The starting design is a 124-residue nanobody (VHH) directed at a bacterial peptidase M15A C-terminal domain-containing protein. The structures and binding effects described here may be plausible, but all are computed and none is measured.

Target sequence: MITLTEYYMGRDREFPEEFEGANVEHNAKFLLHQVNGLLKSLNIDNVEVRSGWRPRVINEKVGGSSRSYHIVGRAIDIADPLGGLGIILSQNPEKLRAHQLWLEDPQKTKTWVHLDNGIRKDRESRIFLP

Starting nanobody sequence: QVQLVESGGGLVQPGGSLRLSCAASGFTISSNIVGWFRQDPGKEREFVAALNGIIGRTAYADSVKGRFTISRDNAKNTLYLQMNNPKPEDTAVYYCARIGFYSTLSTLGEVDYWGQGTQVTVSS

The two are predicted to dock like this:
Amino acid sequence: MITLTEYYMGRDREFPEEFEGANVEHNAKFLLHQVNGLLKSLNIDNVEVRSGWRPRVINEKVGGSSRSYHIVGRAIDIADPLGGLGIILSQNPEKLRAHQLWLEDPQKTKTWVHLDNGIRKDRESRIFLP
Amino acid sequence: QVQLVESGGGLVQPGGSLRLSCAASGFTISSNIVGWFRQDPGKEREFVAALNGIIGRTAYADSVKGRFTISRDNAKNTLYLQMNNPKPEDTAVYYCARIGFYSTLSTLGEVDYWGQGTQVTVSS
Repeated sequence: MITLTEYYMGRDREFPEEFEGANVEHNAKFLLHQVNGLLKSLNIDNVEVRSGWRPRVINEKVGGSSRSYHIVGRAIDIADPLGGLGIILSQNPEKLRAHQLWLEDPQKTKTWVHLDNGIRKDRESRIFLP
Repeated sequence: QVQLVESGGGLVQPGGSLRLSCAASGFTISSNIVGWFRQDPGKEREFVAALNGIIGRTAYADSVKGRFTISRDNAKNTLYLQMNNPKPEDTAVYYCARIGFYSTLSTLGEVDYWGQGTQVTVSS
């Protein structure tokens, strides 16, 4: 189960004004409810957060889009060094849909999976291309 | 019904080579994540190498990168560990394992089946 502390990665204390201004706590609580629900439905207990909330300066340093859902607490990257999590998530689009989550194409992310609760035109796969 | 049977262990000189085999039954390597672990007496098992049989991706512990190579033969349903340039610190019992799809390299609790192990001894 992913905690808010794991998701914030200490950045809430480092950038407190941006944390409040972007409503990160509200968005993150909702996102983690969806992500932890998905993980439980797949019997997945132990994951490693690769990236959680990204204040704009952090997002820029890692080459993220200026419109990234990470900036507003609506996206998470989970480590996937062997590619197994990407396979399982891609094979369960009904569970992605049930938890209102989108998966970035694992062929593009490769060693992590990106999940977000952004608004997009619906697709059966629940997979998007950046 | 799931079985993993290691073979090929033995004595090897430093700088030599040795190839371990793991015959799998009850599942197919091409549809699973499998790997090699090793254990010194009195210590916990440690990760050596893993292979995702679906996509072919491999991962290695830092201590063996560049020296050991994990591979498979799907027709024989067999996993291999090629051990080149072994060192005395590579002496251990080596175990073949089936690993859960969402395992991190630090999550040993995700192994659901272990082999019986094969001893590798690297002489000094």

Residues are numbered sequentially along each chain, without an antibody numbering scheme. Binder I33 in CDR1 and A50 in CDR2 rest against L82 in a target loop, and binder N52 hydrogen-bonds to that leucine's backbone. Also in CDR2, R57 lies against target L82 and K110 and hydrogen-bonds to the backbone of target D80 and K110. The adjoining target helix meets binder I54 at I87 and binder F101, in CDR3, at G84 and I88. Binder Y102 leans on target I44. Each variant is compared with its parent sequence, the best design up to that point.

## Variant 1

The model predicts greatly impaired binding for N32->Y + Y102->N + S103->T + T104->S. In the parent, N32 has no stable target contact, while S103 and T104 only graze target L82 and E48, respectively. Removing the Y102 ring from target I44 is a plausible cause, but the variant cannot be placed reliably on the target and no substitution is isolated.

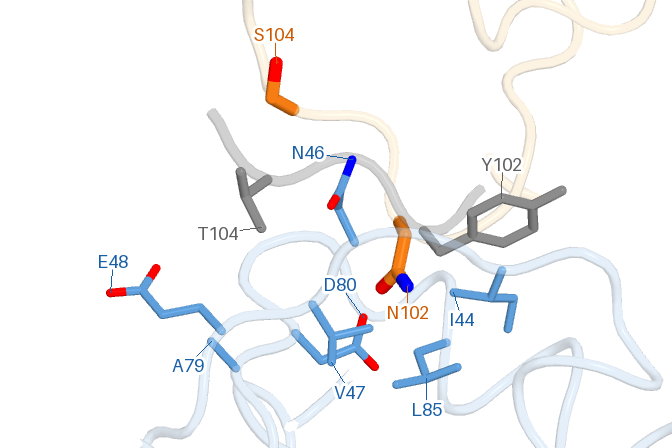
Y102->N and T104->S near target I44, E48 and A79, with old side chains in gray, new ones in orange and target residues in blue. Each close-up shows one of several predicted models, with close polar atoms joined by dashes; a bond that most other predictions lack is treated as absent in the text.

## Variant 2

The predicted effect of I54->F + S103->L is much weaker binding. Both substitutions add bulk, one where I54 meets target I87 and the other where S103 brushes target L82. Crowding may outweigh the added hydrophobic surface, although there is no dependable model of the complex to confirm this.

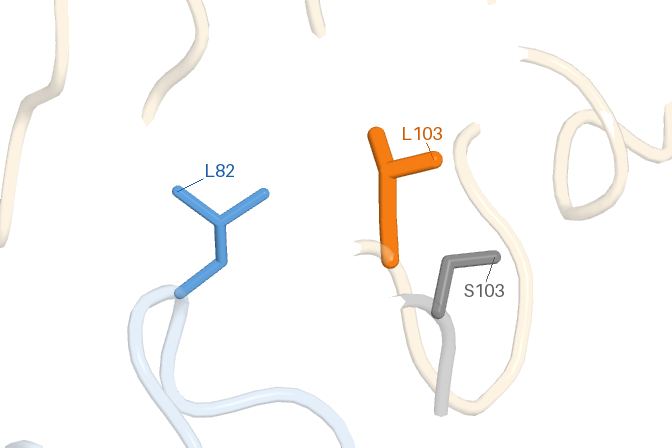
S103->L beside target L82.

## Variant 3

T104->S likely leaves complex formation essentially unaffected. The CDR3 threonine only skims target E48, and serine makes similarly faint contact with target E48, A79 and P81. The methyl group that distinguishes the two appears to matter little here, and the parent sequence is kept.

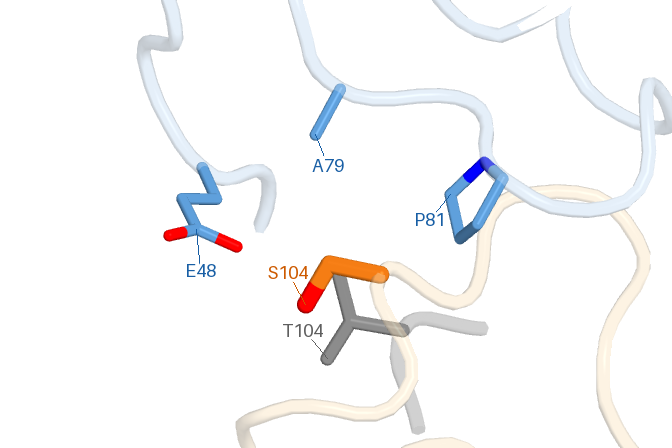
T104->S beside target E48, A79 and P81.

## Variant 4

Given I33->W + N52->D + I54->Y + F101->L, the nanobody is expected to bind far worse. All four original residues touch the target, I33 and N52 at its L82, and I54 and F101 along its helix. No convincing binding mode emerges. Tryptophan may be too large, and aspartate lacks the amide hydrogen-bond donor of asparagine, but the individual effects cannot be separated.

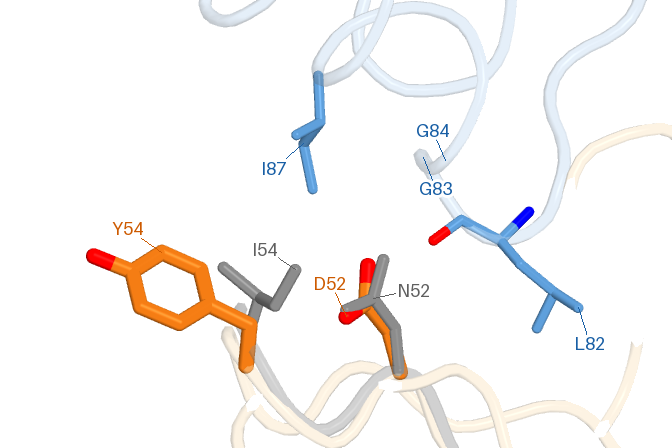
I54->Y and N52->D, overlaid on the parent's pose, near target L82, G83, G84 and I87.

## Variant 5

R57->H + Y102->N is predicted to make a poorer binder than the parent sequence. H57 keeps the packing and backbone hydrogen bond at target K110 but loses target D80 and L82, presumably because histidine lacks the reach of arginine. N102 still touches target I44, and binder I55 gains contact with target G83. Either shortened side chain could account for the decline.

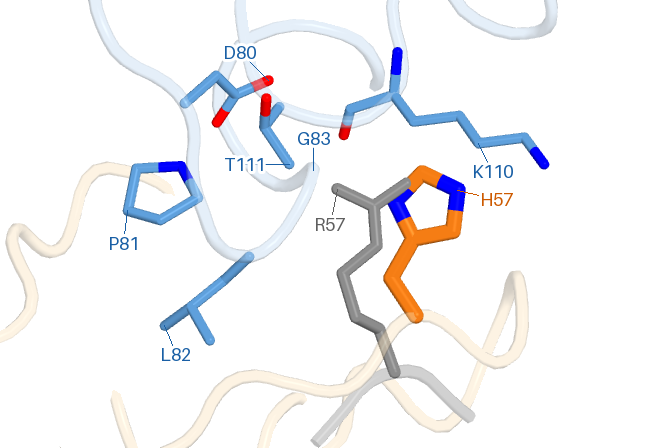
R57->H near target D80, L82 and K110.

## Variant 6

The affinity of the N52->Y + I54->M variant is estimated to be far below that of the parent sequence. Its position on the target is unresolved. A large ring replaces the compact amide that bonds to the backbone of target L82, and a flexible methionine replaces the branched side chain on target I87. Either could disturb the fit of CDR2.

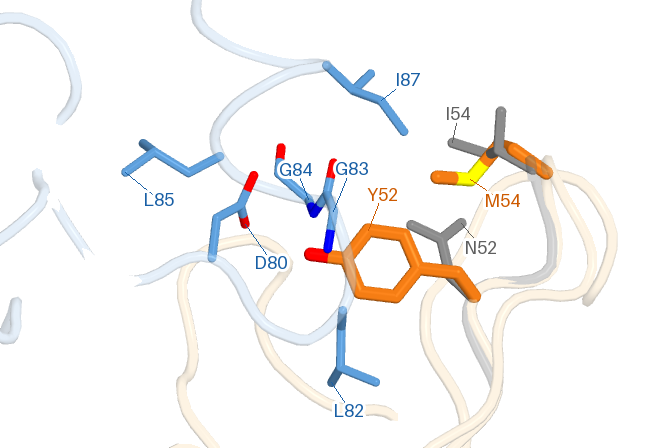
N52->Y and I54->M, overlaid on the parent's pose, near target L82, G84 and I87.

## Variant 7

For F101->G, the model predicts severely impaired binding. Glycine removes the ring that covers target G84 and I88, and no well-defined complex remains. Because target G84 has no side chain, it leaves room for a broad hydrophobic group to lie close to the helix. This single substitution suggests that filling the space matters, although glycine may also loosen CDR3.

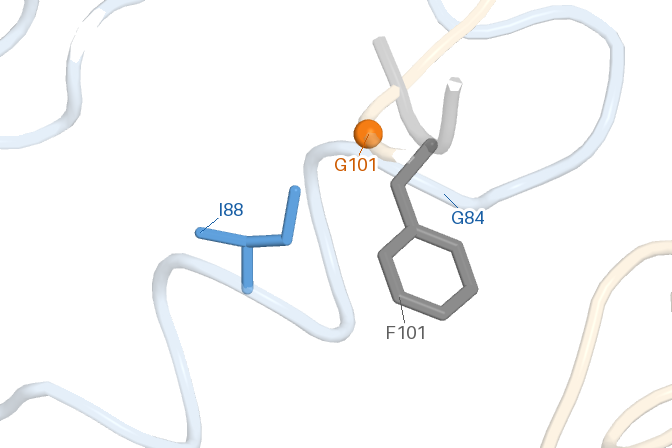
F101->G beside target G84 and I88.

## Variant 8

With S31->D + N32->Y + G53->P + I54->S, binding is expected to become much weaker. Of the original residues, only I54 has a steady partner, target I87. Serine offers that partner little hydrophobic surface, and proline may forbid a CDR2 conformation open to glycine. Both explanations are tentative, since the variant has no reliable bound structure.

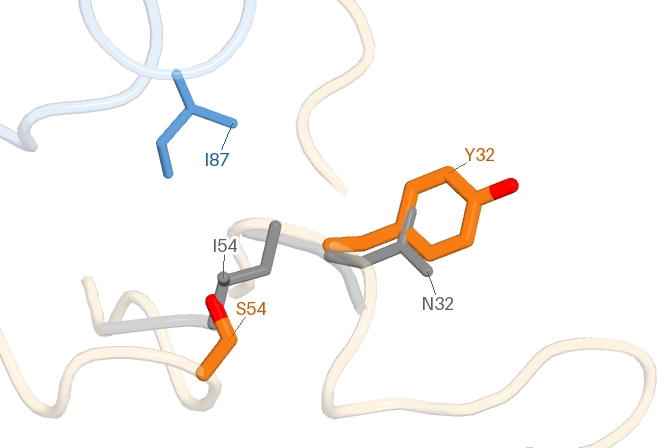
I54->S and N32->Y, overlaid on the parent's pose, with target I87.

## Variant 9

R57->Y + F101->L + Y102->R + S103->L is expected to strongly disfavor complex formation. The variant gives up the arginine that bonds to the backbone of target D80 and K110, along with the rings on target G84, I88 and I44. It settles into no clear orientation, perhaps because several parts of the interface change at once.

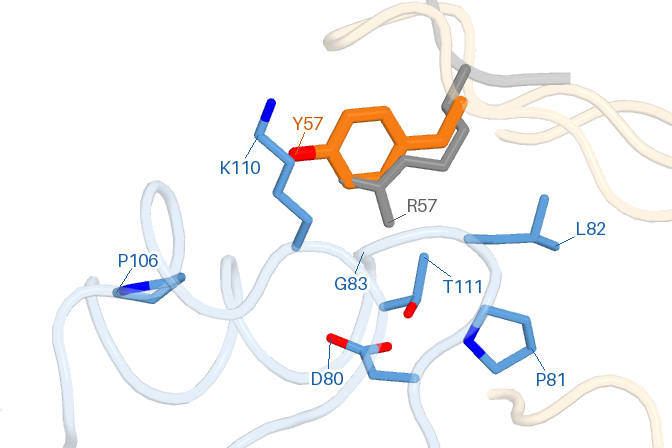
R57->Y near target D80, L82 and K110.

## Variant 10

Given E110->N, the nanobody is predicted to bind the target better. The CDR3 glutamate makes only marginal contact with target N46, and the asparagine has no persistent partner in this model, so contacts do not explain the gain. Removing a negative charge near target D45 and E48 may reduce repulsion. This variant becomes the parent sequence.

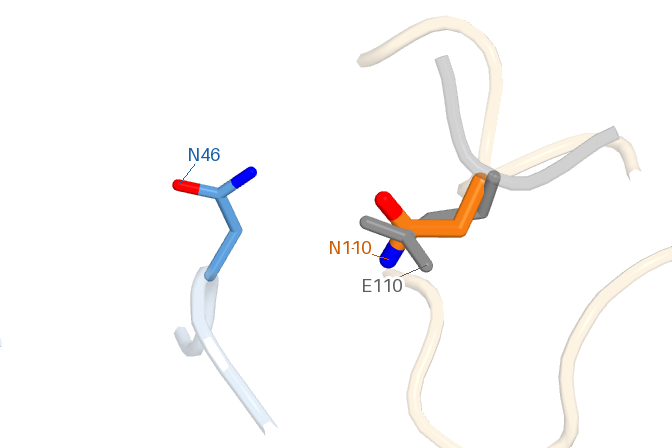
E110->N beside target N46.

## Variant 11

N32->Y + I54->R + I99->L + G100->A is predicted to yield a better binder than the new parent. Binder positions 32, 99 and 100 have no steady target contact before or after, and R54 only grazes target I87 and Q91. The gains appear elsewhere: binder I55 now rests on target I87, Y102 hydrogen-bonds to target D45, and T104 packs against target E48.

The loops may have shifted, although no single substitution can be credited. N32->Y, also present in variants 1 and 8, is evidently tolerated in this setting. All four substitutions are carried forward.

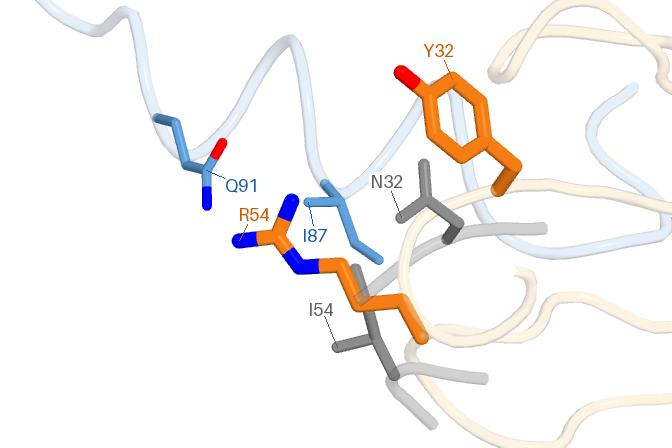
I54->R and N32->Y with target I87 and Q91.

## Variant 12

Estimated affinity for R54->P + Y102->L + S103->T + N110->K is much lower than for the parent sequence. In that parent, Y102 lies against target I44, D45, L85 and I88 and hydrogen-bonds to D45, while N110 now bonds to the backbone of target N46. Binder R54 and S103 make only light contact. Leucine cannot supply the tyrosine hydroxyl, and proline may distort CDR2, but without a trustworthy pose the cause stays open.

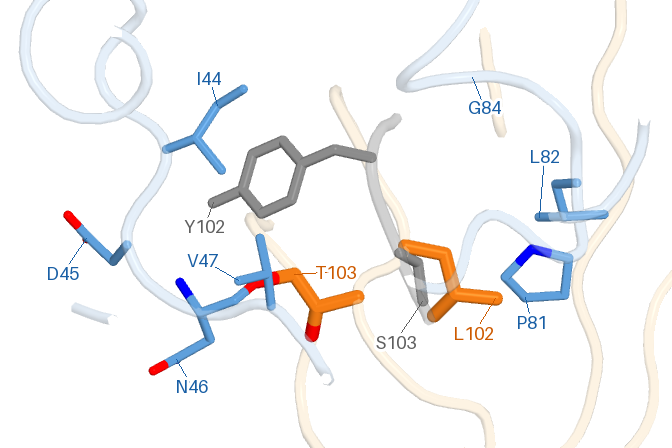
Y102->L and S103->T near target I44, D45 and P81.

## Variant 13

The model predicts improved binding for T104->S + D112->E. T104 packs against target V47, E48 and A79, whereas S104 merely brushes target E48, A79 and P81. Binder position 112 has no stable contact in either form, so the contacts offer no clear explanation. Since T104->S alone is neutral in variant 3, the gain may come from D112->E or from the altered background. Both substitutions enter the parent sequence.

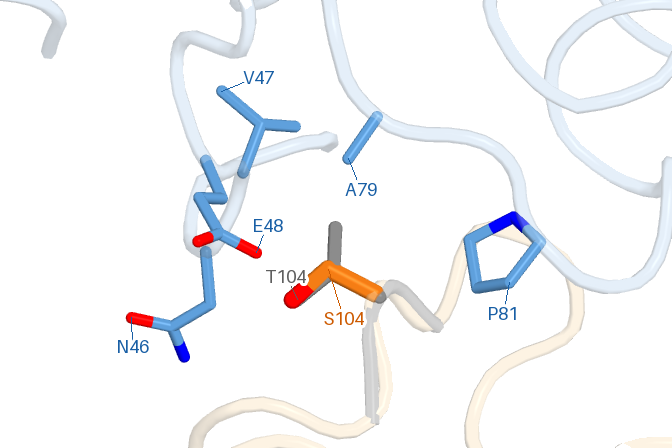
T104->S near target V47, E48, A79 and P81.

## Variant 14

The predicted result of F101->R + N110->P is far weaker binding. F101 spans target G84, I87 and I88, but arginine retains only I88. Proline loses the hydrogen bond from binder N110 to the backbone of target N46, and new packing of binder R54 on target I87 does not compensate. As in variant 7, the helix appears to prefer a hydrophobic ring, although the proline may share responsibility.

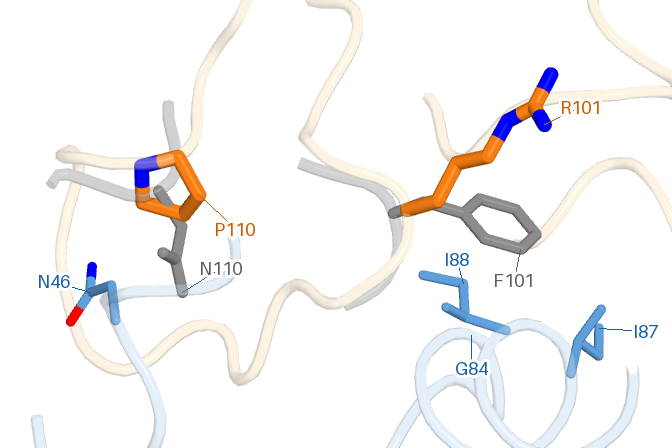
F101->R and N110->P with target N46, G84, I87 and I88.

## Variant 15

S104->N + N110->K likely disfavors complex formation by a wide margin. N104 acquires a hydrogen bond to the backbone of target N46, while the new lysine loses the bond that N110 makes there and only skims target D45 and N46. Reaching the same backbone from another position appears to be no substitute, and a positive charge near the target's acidic residues does not rescue the pair.

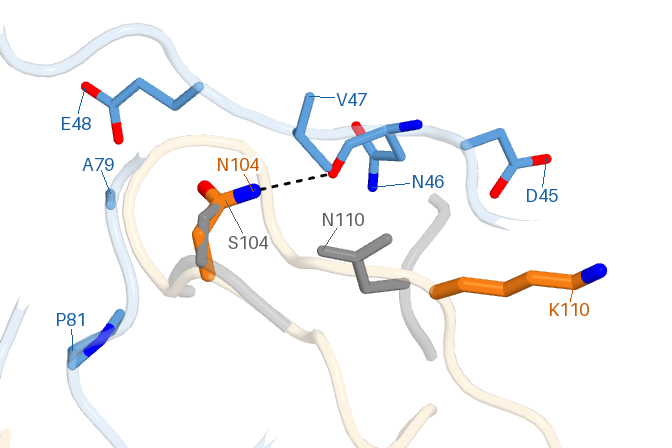
S104->N and N110->K near target D45, N46 and E48.

## Variant 16

With R54->I + Y102->N, the nanobody is expected to bind much worse. I54 regains its packing on target I87, but N102 keeps only target I44, losing L85, I88 and the hydrogen bond to D45. Binder F101 gains a main-chain hydrogen bond with target L85 yet leaves target I87, and binder N110 loses its bond to target N46. Loss of the tyrosine is the more plausible cause, though it is not tested alone.

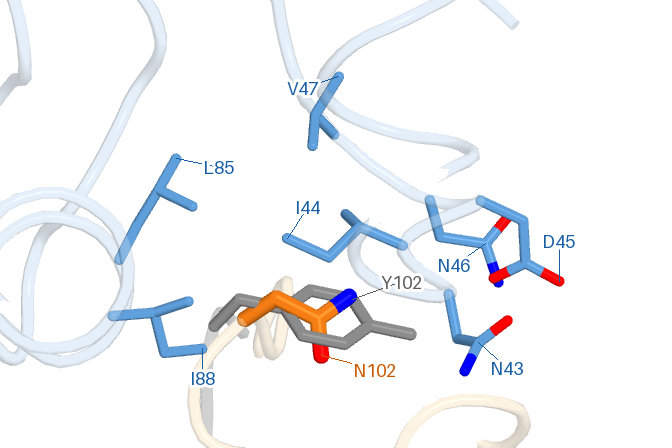
Y102->N near target I44, D45, L85 and I88.

## Final design and interface preferences

The best design is variant 13, which carries N32->Y + I54->R + I99->L + G100->A + T104->S + E110->N + D112->E. It is predicted to bind far better than the starting design, and its interface is modelled with confidence.

Final nanobody sequence: QVQLVESGGGLVQPGGSLRLSCAASGFTISSYIVGWFRQDPGKEREFVAALNGRIGRTAYADSVKGRFTISRDNAKNTLYLQMNNPKPEDTAVYYCARLAFYSSLSTLGNVEYWGQGTQVTVSS

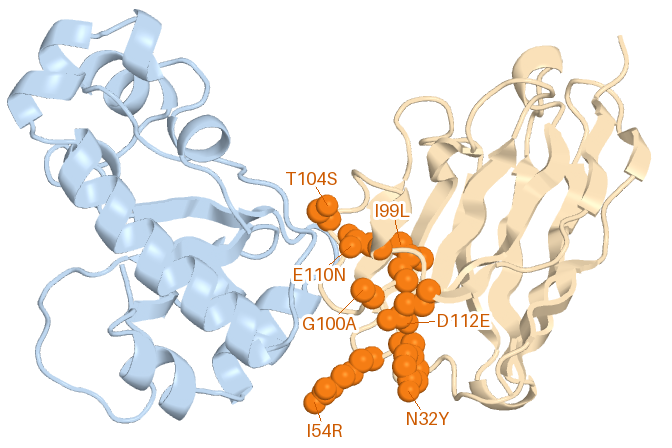
The final complex, with the target in pale blue, the binder in pale orange and side chains that differ from the start as orange spheres.

The predictions favor a binder that surrounds target L82 and covers the neighboring helix. Binder I33, A50 and L105 provide aliphatic surface around that leucine, with L105 also on target P81. The compact amide of N52 and the long side chain of R57 add to this packing and hydrogen-bond to the backbone of target L82 and K110, respectively.

Along the helix, the favored arrangement has binder I55 on target I87 and aromatic residues at binder positions 101 and 102. F101 covers target G84, I87 and I88 and has the most direct support, from a single substitution. Y102 combines packing on target I44, L85 and I88 with a hydrogen bond to target D45. At the target's acidic edge, small neutral polar side chains are favored, with binder S106 bonding to target E48 and binder N110 to the backbone of target N46.

Binder position 54 accommodates isoleucine or arginine, and position 104 threonine or serine. The predictions argue against removing the ring at position 101 or keeping glutamate at position 110. They also disfavor replacing binder N52, R57 or Y102, enlarging S103, and placing lysine or proline at position 110, although that evidence comes only from combined substitutions.